# A minibinder for a Roseimicrobium NifU family protein

The binder covers a largely helical surface where hydrophobic side chains lie among arginines, with loops along the edges. The surface belongs to the target, a SUF system NifU family Fe-S cluster assembly protein from Roseimicrobium.

Target sequence: MLTPEVCEAVLRDHYRNPRHRGVCEGALQREKVENPACGDVVTLTLCLSSEPEPAITCARFEGAGCAASQAGASLVLSMVQGLKTEEASRLLDRFCEVMTSGSADPEAHHEEFGDAGALLSLARFPARVVCATLAAQLLRAVLAEQG

Starting binder, 80 residues: REEAFAEIRKAFEELGIEFDADMRIFLMFEFDAAEQAMDVDEALERFLDFIRENAEAFKSGDFDEISRLASRLQRELRAQ

A model of the two together, with the target as the first chain:
Amino acid sequence: MLTPEVCEAVLRDHYRNPRHRGVCEGALQREKVENPACGDVVTLTLCLSSEPEPAITCARFEGAGCAASQAGASLVLSMVQGLKTEEASRLLDRFCEVMTSGSADPEAHHEEFGDAGALLSLARFPARVVCATLAAQLLRAVLAEQG
Amino acid sequence: REEAFAEIRKAFEELGIEFDADMRIFLMFEFDAAEQAMDVDEALERFLDFIRENAEAFKSGDFDEISRLASRLQRELRAQ
């Protein structure tokens, strides 16, 4: 359940204790994005399993940024770990669509996004949406280049 | 932290502004940003000033403007 109290706890946990921080050892891809509005920077490294249906075996982030970008990266990378790239791309496209819609109810999307649905609490605040989706936008762009 | 947010809620009440769950979560992120730049008492004072100086945006629910103002505040805090 993503009640408001649970959303707050999930978000605070992920920006204070971010998951998947670091660099994927042996990664061939290292991508970077900067949020010009607040100067946030996210760098991703990514490892994929073998074709024909590659899966994300490692996805990690580094960077300096606001709490919203840290929580966003932590939750989004947790959401896509182990998924086939095609599934991850669809999920990321959907997540970014809902986040940029202007308003969204975390409870309505809990089955769809898991704990990453807590980020939807920020959908009404455009500058925070940019921060919260920084890693998701970078990852979806990287995955689109793979396909 | 709960004490800081009790003061923030009180400021919203004094200004006649609704303090819903989305606003609380938004302000949690903004307050934590201020707290990274200064001690908690100074952060609270700065944050209360921010709310009071921009009360019209909060009252009208102009979330685009609130977001722009918050981003400006974060940039100012980072420049210190």
């Amino acid at each position: 359940m993503l009640t408001p109290e649970v959303c707050e706890a999930v978000l605070r946990d992920h920006y204070r204790n971010p998951r998947h921080r670091g660099v994927c050892e042996g990664a061939l891809q290292r991508e970077k994005v900067e949020n010009p509005a607040c100067g946030d920077v996210v760098t991703l490294t990514l490892c994929l399993s073998s074709e024909p249906e590659p899966a994300i075996t490692c996805a990690r982030f580094e960077g300096a940024g606001c709490a919203a970008s840290q929580a966003g990266a932590s939750l989004v990378l947790s959401m896509v770990q182990g998924l086939k790239t095609e599934e991850a791309s669809r999920l990321l496209d959907r997540f970014c669509e809902v986040m940029t819609s202007g308003s969204a109810d975390p409870e309505a999307h809990h089955e769809e996004f898991g704990d990453a649905g807590a980020l939807l609490s920020l959908a009404r605040f455009p500058a925070r949406v940019v921060c919260a989706t920084l890693a998701a936008q970078l990852l979806r762009a990287v995955l689109a280049e793979q396909g | 932290r709960e004490e800081a947010f009790a003061e923030i809620r009180k400021a919203f009440e004094e200004l006649g502004i609704e303090f819903d769950a989305d606003m609380r979560i938004f302000l949690m992120f903004e307050f934590d940003a201020a707290e990274q730049a200064m001690d908690v008492d100074e952060a609270l004072e700065r944050f209360l000033d921010f709310i009071r100086e921009n009360a019209e945006a909060f009252k009208s629910g102009d979330f685009d403007e609130i977001s722009r103002l918050a981003s400006r505040l974060q940039r100012e805090l980072r420049a210190q």

All structures and changes in binding here come from computation, not measurement. Each round makes one or more swaps in the baseline, the best binder so far.

## The contact faces of binder helices 2 and 4

With A21T+S67T, is the binder predicted to become less sticky toward the target?

Result: Yes, less sticky, so the baseline stands. Binder position 21 in helix 2 rests on target Pro4 either way. In helix 4, Thr67 keeps target Ala127 but loses the contact serine made with Phe125. The extra methyl may fit poorly, though either swap could be responsible.

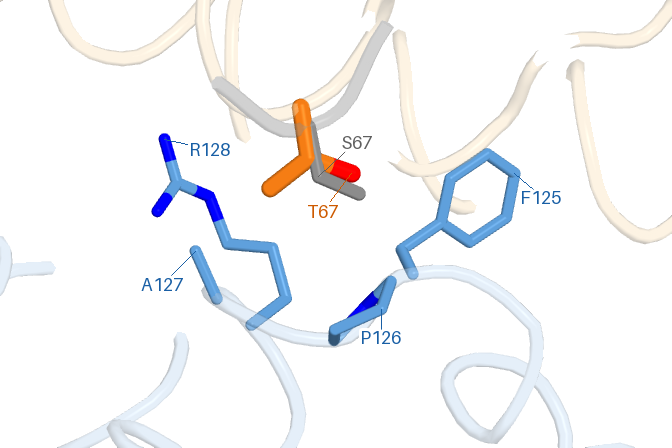
S67T beside target Phe125 and Ala127, with the old side chain gray, the new one orange and target residues blue. Here and below, any dashes link polar atoms that lie close in one sampled model; some don't hold up in repeat predictions, and the text doesn't count them.

Does R1S+F29L+L77V strengthen predicted binding?

Result: Yes, and this becomes the baseline. Ser1 removes a positive charge near target Arg12 and Arg16, plausibly easing repulsion. Leu29 keeps target Leu11, Ala67 and Leu122 but gives up Tyr15, Ala68 and Ala71, while position 77 stays off the interface. Binder Asp32 trades its hydrogen bond to target Tyr15 for a salt bridge with Arg12. No single swap can claim the gain.

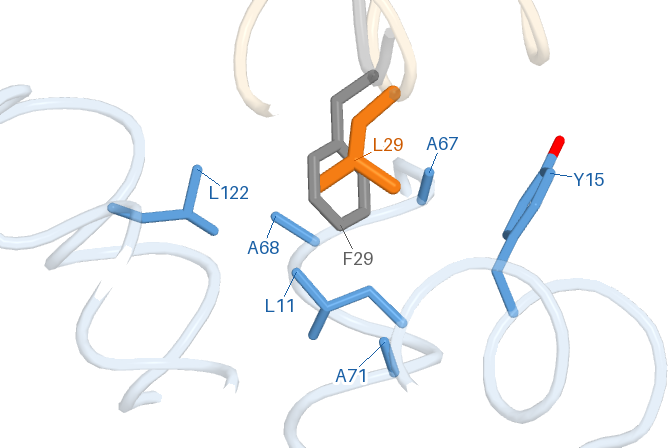
F29L among target Leu11, Tyr15, Ala67 and Leu122.

Does F26K+Q36Y improve modelled binding?

Result: No, it makes binding far worse, and both swaps are discarded. Binder Phe26 lies against target Phe125 and Arg128, and binder Gln36 hydrogen-bonds to target Tyr15. The variant cannot be placed reliably, so its contacts are unknown. Lysine beside an arginine is one plausible problem.

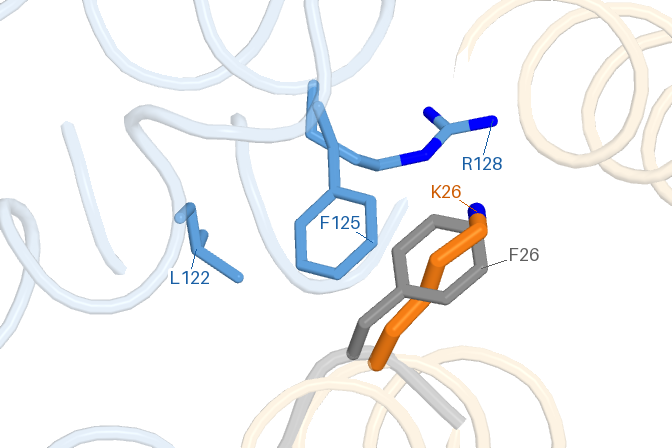
F26K with target Leu122, Phe125 and Arg128.

If we introduce M23A+A33S, should we expect the binder to improve?

Result: No, expect a decline, so neither is kept. Binder Met23 covers target Phe125, which alanine only grazes. Ser33 adds a hydrogen bond to the backbone of target Ala67, but the lost hydrophobic cover may outweigh it.

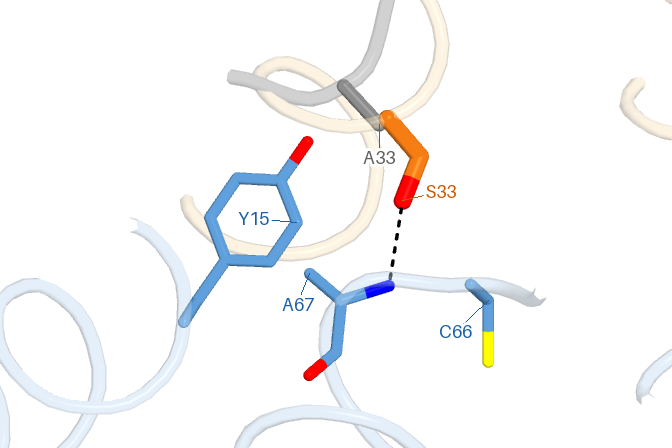
A33S near target Tyr15, Cys66 and Ala67.

Will R24I+F26N let the binder engage the target more strongly in the model?

Result: No, far less strongly, and the baseline holds. Ile24 loses arginine's salt bridge to target Glu8. Asn26 touches target Leu122, Phe125 and Arg128 and hydrogen-bonds to the arginine, yet a small amide is probably a poor substitute for a greasy ring. Either swap could contribute.

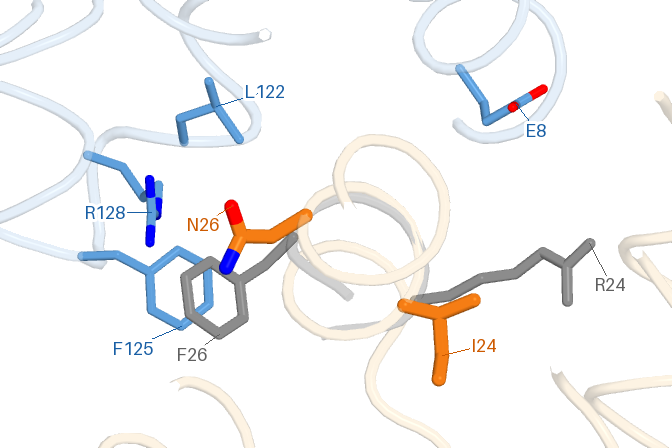
F26N and R24I with target Glu8, Phe125 and Arg128.

## Around target Tyr15 and Ala67

With L29I, is the binder expected to become less sticky?

Result: No, about equally sticky, so Leu29 stays. Isoleucine keeps target Ala67 and exchanges Leu11 and Leu122 for Tyr15 and Ala68, while binder Asp32 loses its salt bridge to target Arg12. This patch seems to accept either aliphatic shape.

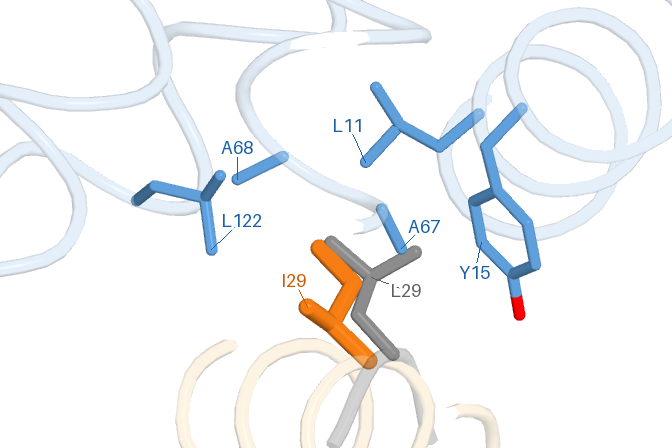
L29I among target Leu11, Tyr15, Ala67, Ala68 and Leu122.

Does D32E strengthen computed binding?

Result: Yes, it strengthens binding and enters the baseline. Both acids, on binder helix 2, form salt bridges with target Arg12 and Arg16 and lean on Tyr15. The unchanged partners do not explain the gain, though glutamate's longer reach may give better geometry, and it generally suits helices better.

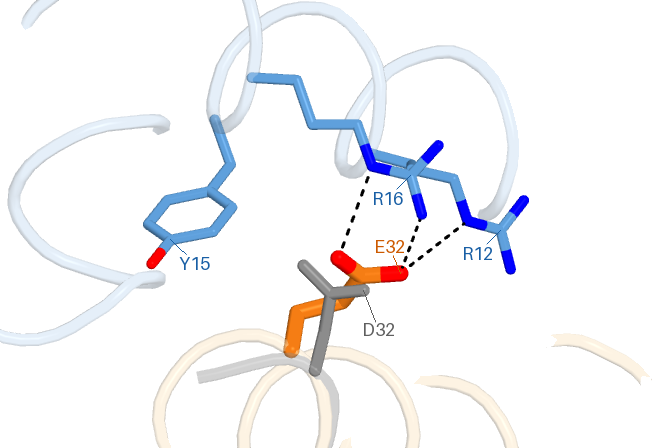
D32E facing target Arg12, Tyr15 and Arg16.

Does A33T+D64A improve predicted binding?

Result: Yes, and both are carried forward. Binder Ala33 only brushes target Tyr15 and Ala67, whereas threonine nestles against Cys66 and hydrogen-bonds to the Ala67 backbone. Binder Gln36 also gains a hydrogen bond to the backbone of target Gly65. Position 64 touches target Pro126 before and after, and alanine may suit that nonpolar ring better than an acid does. Their separate contributions are unknown.

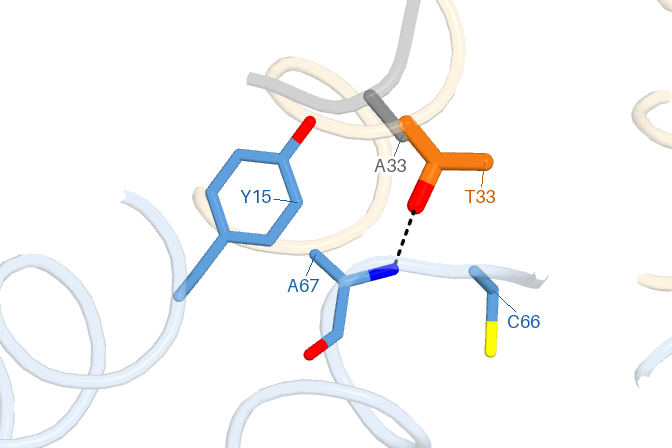
A33T beside target Tyr15, Cys66 and Ala67.

## From target Arg124 to Arg128, and the binder's outer surface

If we introduce D22S, should we expect the binder to improve?

Result: No, expect no meaningful change, and the baseline stays. Early in binder helix 2, serine replaces aspartate's salt bridge to target Arg124 with a hydrogen bond. The charge seems dispensable, perhaps because binder Asp20 also pairs with that arginine.

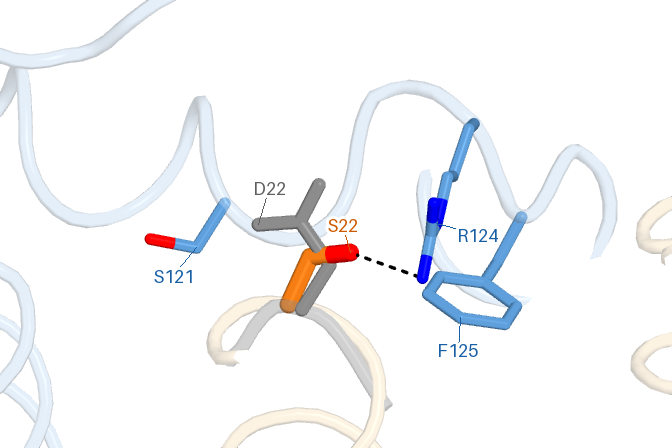
D22S near target Ser121, Arg124 and Phe125.

Will D22S+E35L let the binder engage the target more strongly in the prediction?

Result: Yes, more strongly, making this the baseline. Ser22 again hydrogen-bonds to target Arg124, and binder Phe26 now reaches target Leu122. Since D22S alone is neutral, the gain points to E35L or the combination. Neither glutamate nor leucine at binder position 35 holds a steady target contact, so the effect may be indirect.

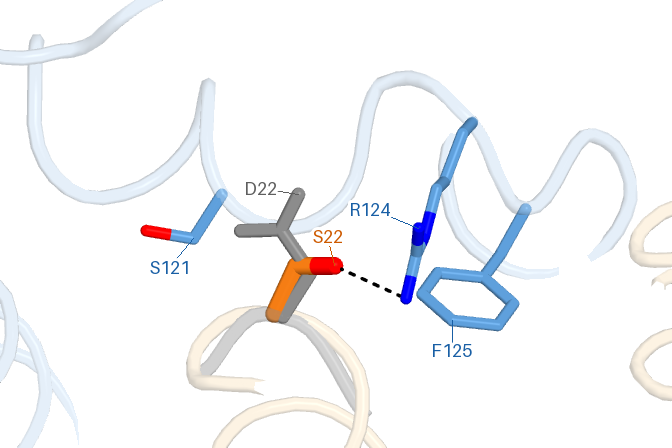
D22S with target Ser121, Arg124 and Phe125.

With F26N+E30D+R75L, is the binder predicted to become less sticky?

Result: Yes, much less sticky, and the swaps are dropped. Asn26 keeps target Phe125 and hydrogen-bonds to Arg128 but loses Leu122. Asp30 retains the salt bridge to target Arg128 without glutamate's packing, and binder Ser71 loses its hydrogen bond there. Leu75 touches target Cys38 in place of arginine's hydrogen bond to the Ala37 backbone. Looser packing around target Arg128 is a likely contributor.

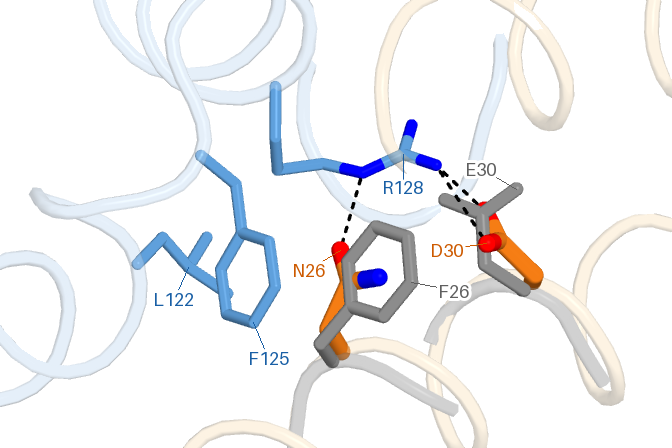
F26N and E30D against target Leu122, Phe125 and Arg128.

Does M23I+I66V strengthen modelled binding?

Result: No, binding stays about the same, as does the baseline. Ile23 only skims target Arg124 and Phe125, where methionine rests on Phe125, and binder position 66 makes no lasting contact. Isoleucine may retain hydrophobic bulk that alanine lacks, though each comes with another swap.

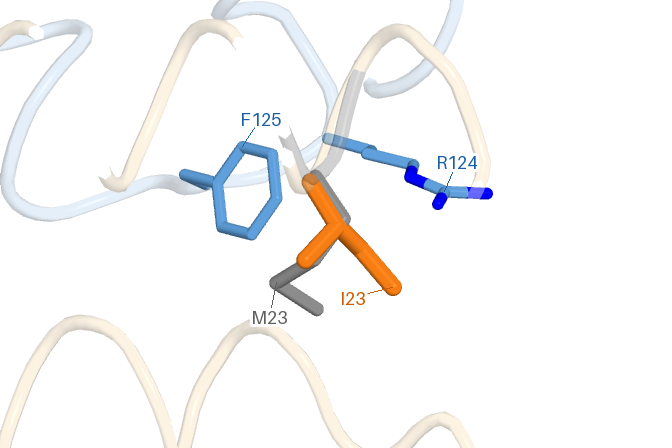
M23I near target Arg124 and Phe125.

Does A37Y+E76R improve computed binding?

Result: No, it is roughly neutral and is not adopted. Binder positions 37 in helix 2 and 76 in helix 4 make no steady target contact before or after, so the added ring and reversed charge apparently find no partner.

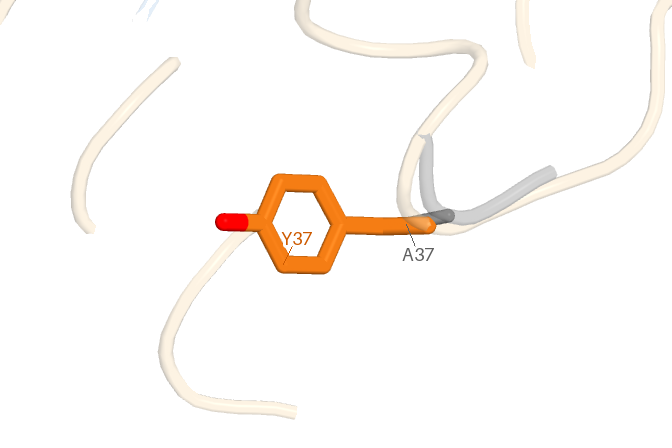
A37Y, with no target residue close enough to draw.

If we introduce E65R, should we expect the binder to improve?

Result: No, expect no meaningful change, so binder Glu65 stays. Although its helix 4 neighbors touch the target, this position does not with either charge, which probably explains the indifference.

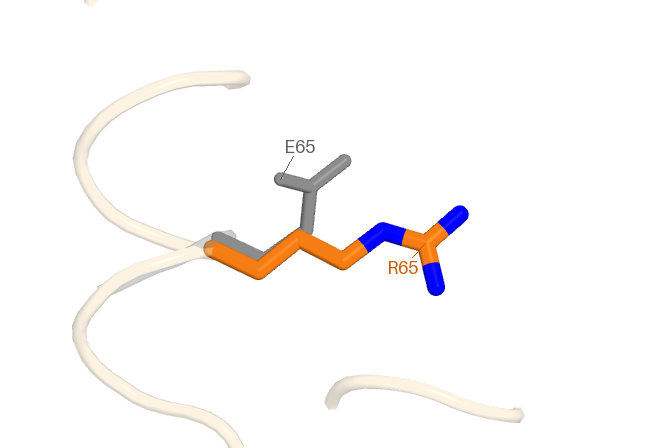
E65R, with no target residue near enough to show.

Will F26Q+F63M let the binder engage the target more strongly in the model?

Result: No, far less strongly, and the baseline remains. Gln26 keeps target Phe125 and Arg128 but loses Leu122. Met63 meets target Arg124 and Phe125 as phenylalanine does, yet binder Ala64 and Ser67 stop packing against target Pro126 and Ala127. Removing both rings may loosen the fit around this loop.

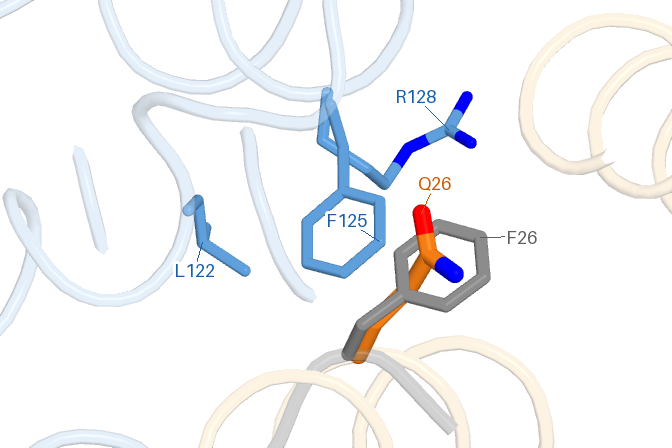
F26Q with target Leu122, Phe125 and Arg128.

With D39S+A70G, is the binder expected to become less sticky?

Result: No, about equally sticky, and neither is retained. Binder loop position 39 stays clear of the target, and position 70 only grazes target Arg128 as alanine or glycine. Binder Phe26 loses target Leu122 without evident cost, so that contact alone seems not to explain the ring's value.

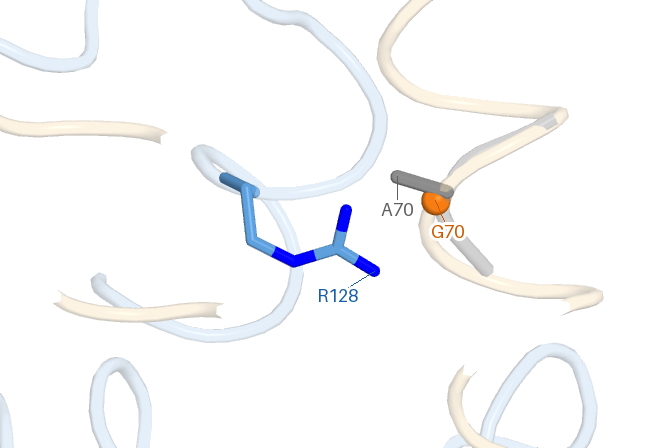
A70G near target Arg128.

Does F63Q strengthen predicted binding?

Result: No, binding gets weaker, so binder Phe63 stays. Glutamine still touches target Arg124 and Phe125, and binder Ser22 gains a hydrogen bond to the backbone of target Ser121. This lone swap suggests that a broad nonpolar face suits the site better than an amide.

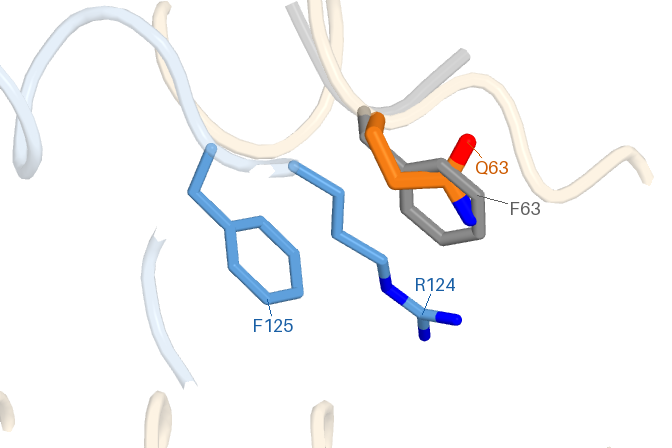
F63Q against target Arg124 and Phe125.

Does F26Y+L29Y+A70P improve modelled binding?

Result: No, it makes binding far worse, and all are discarded. Tyr26 keeps target Phe125 and Arg128 but loses Leu122. Tyr29 adds target Ala71 and a hydrogen bond to the Leu11 backbone, while Pro70 loses a faint contact with target Arg128. Burying hydroxyls may be costly and proline may distort binder helix 4, but these effects cannot be separated.

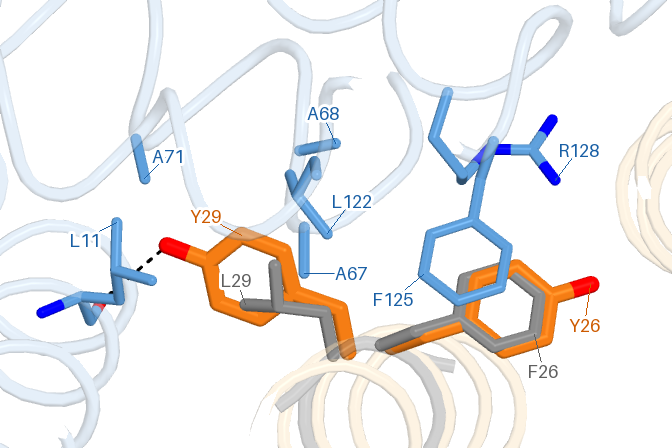
L29Y and F26Y among target Leu11, Ala67, Leu122, Phe125 and Arg128.

## What the target wants from a binder

The best design carries R1S+D22S+F29L+D32E+A33T+E35L+D64A+L77V. It is predicted to bind far better than the start, with a confidently modelled interface.

Best binder: SEEAFAEIRKAFEELGIEFDASMRIFLMLEFETALQAMDVDEALERFLDFIRENAEAFKSGDFAEISRLASRLQREVRAQ

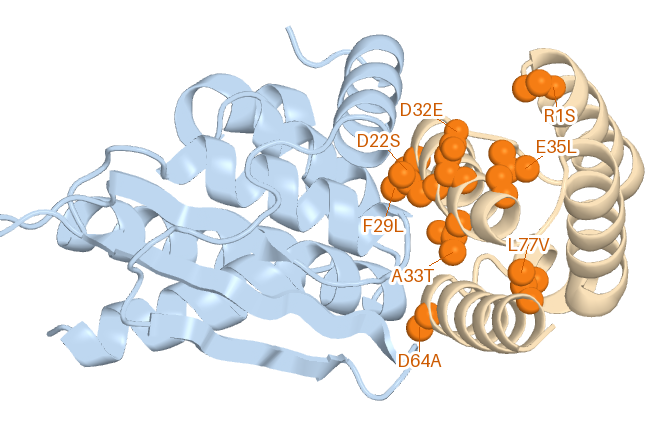
The whole complex, with the target pale blue, the binder pale orange and side chains that differ from the start as orange spheres.

The predictions favor hydrophobic cover around target Phe125, supplied by binder Phe26, Phe63 and a sizeable nonpolar residue at 23. Every variant replacing Phe26 fares far worse, although each includes other swaps. Binder position 29 suits leucine or isoleucine against the patch around target Ala67.

Around this core, they favor glutamate at binder position 32, facing target Arg12 and Arg16, and either aspartate or serine at 22. Binder Ser1, Thr33, Leu35 and Ala64 belong to improved combinations, without being tested alone. The salt bridges from binder Arg24 to target Glu8 and from binder Glu30 to target Arg128 seem worth keeping, as does the small binder Ser67.

The predictions argue against polar replacements for binder Phe26 or Phe63 and, less certainly, against positive charge near the target's arginines or proline within helix 4. An added hydrogen bond does not reliably make up for lost hydrophobic packing.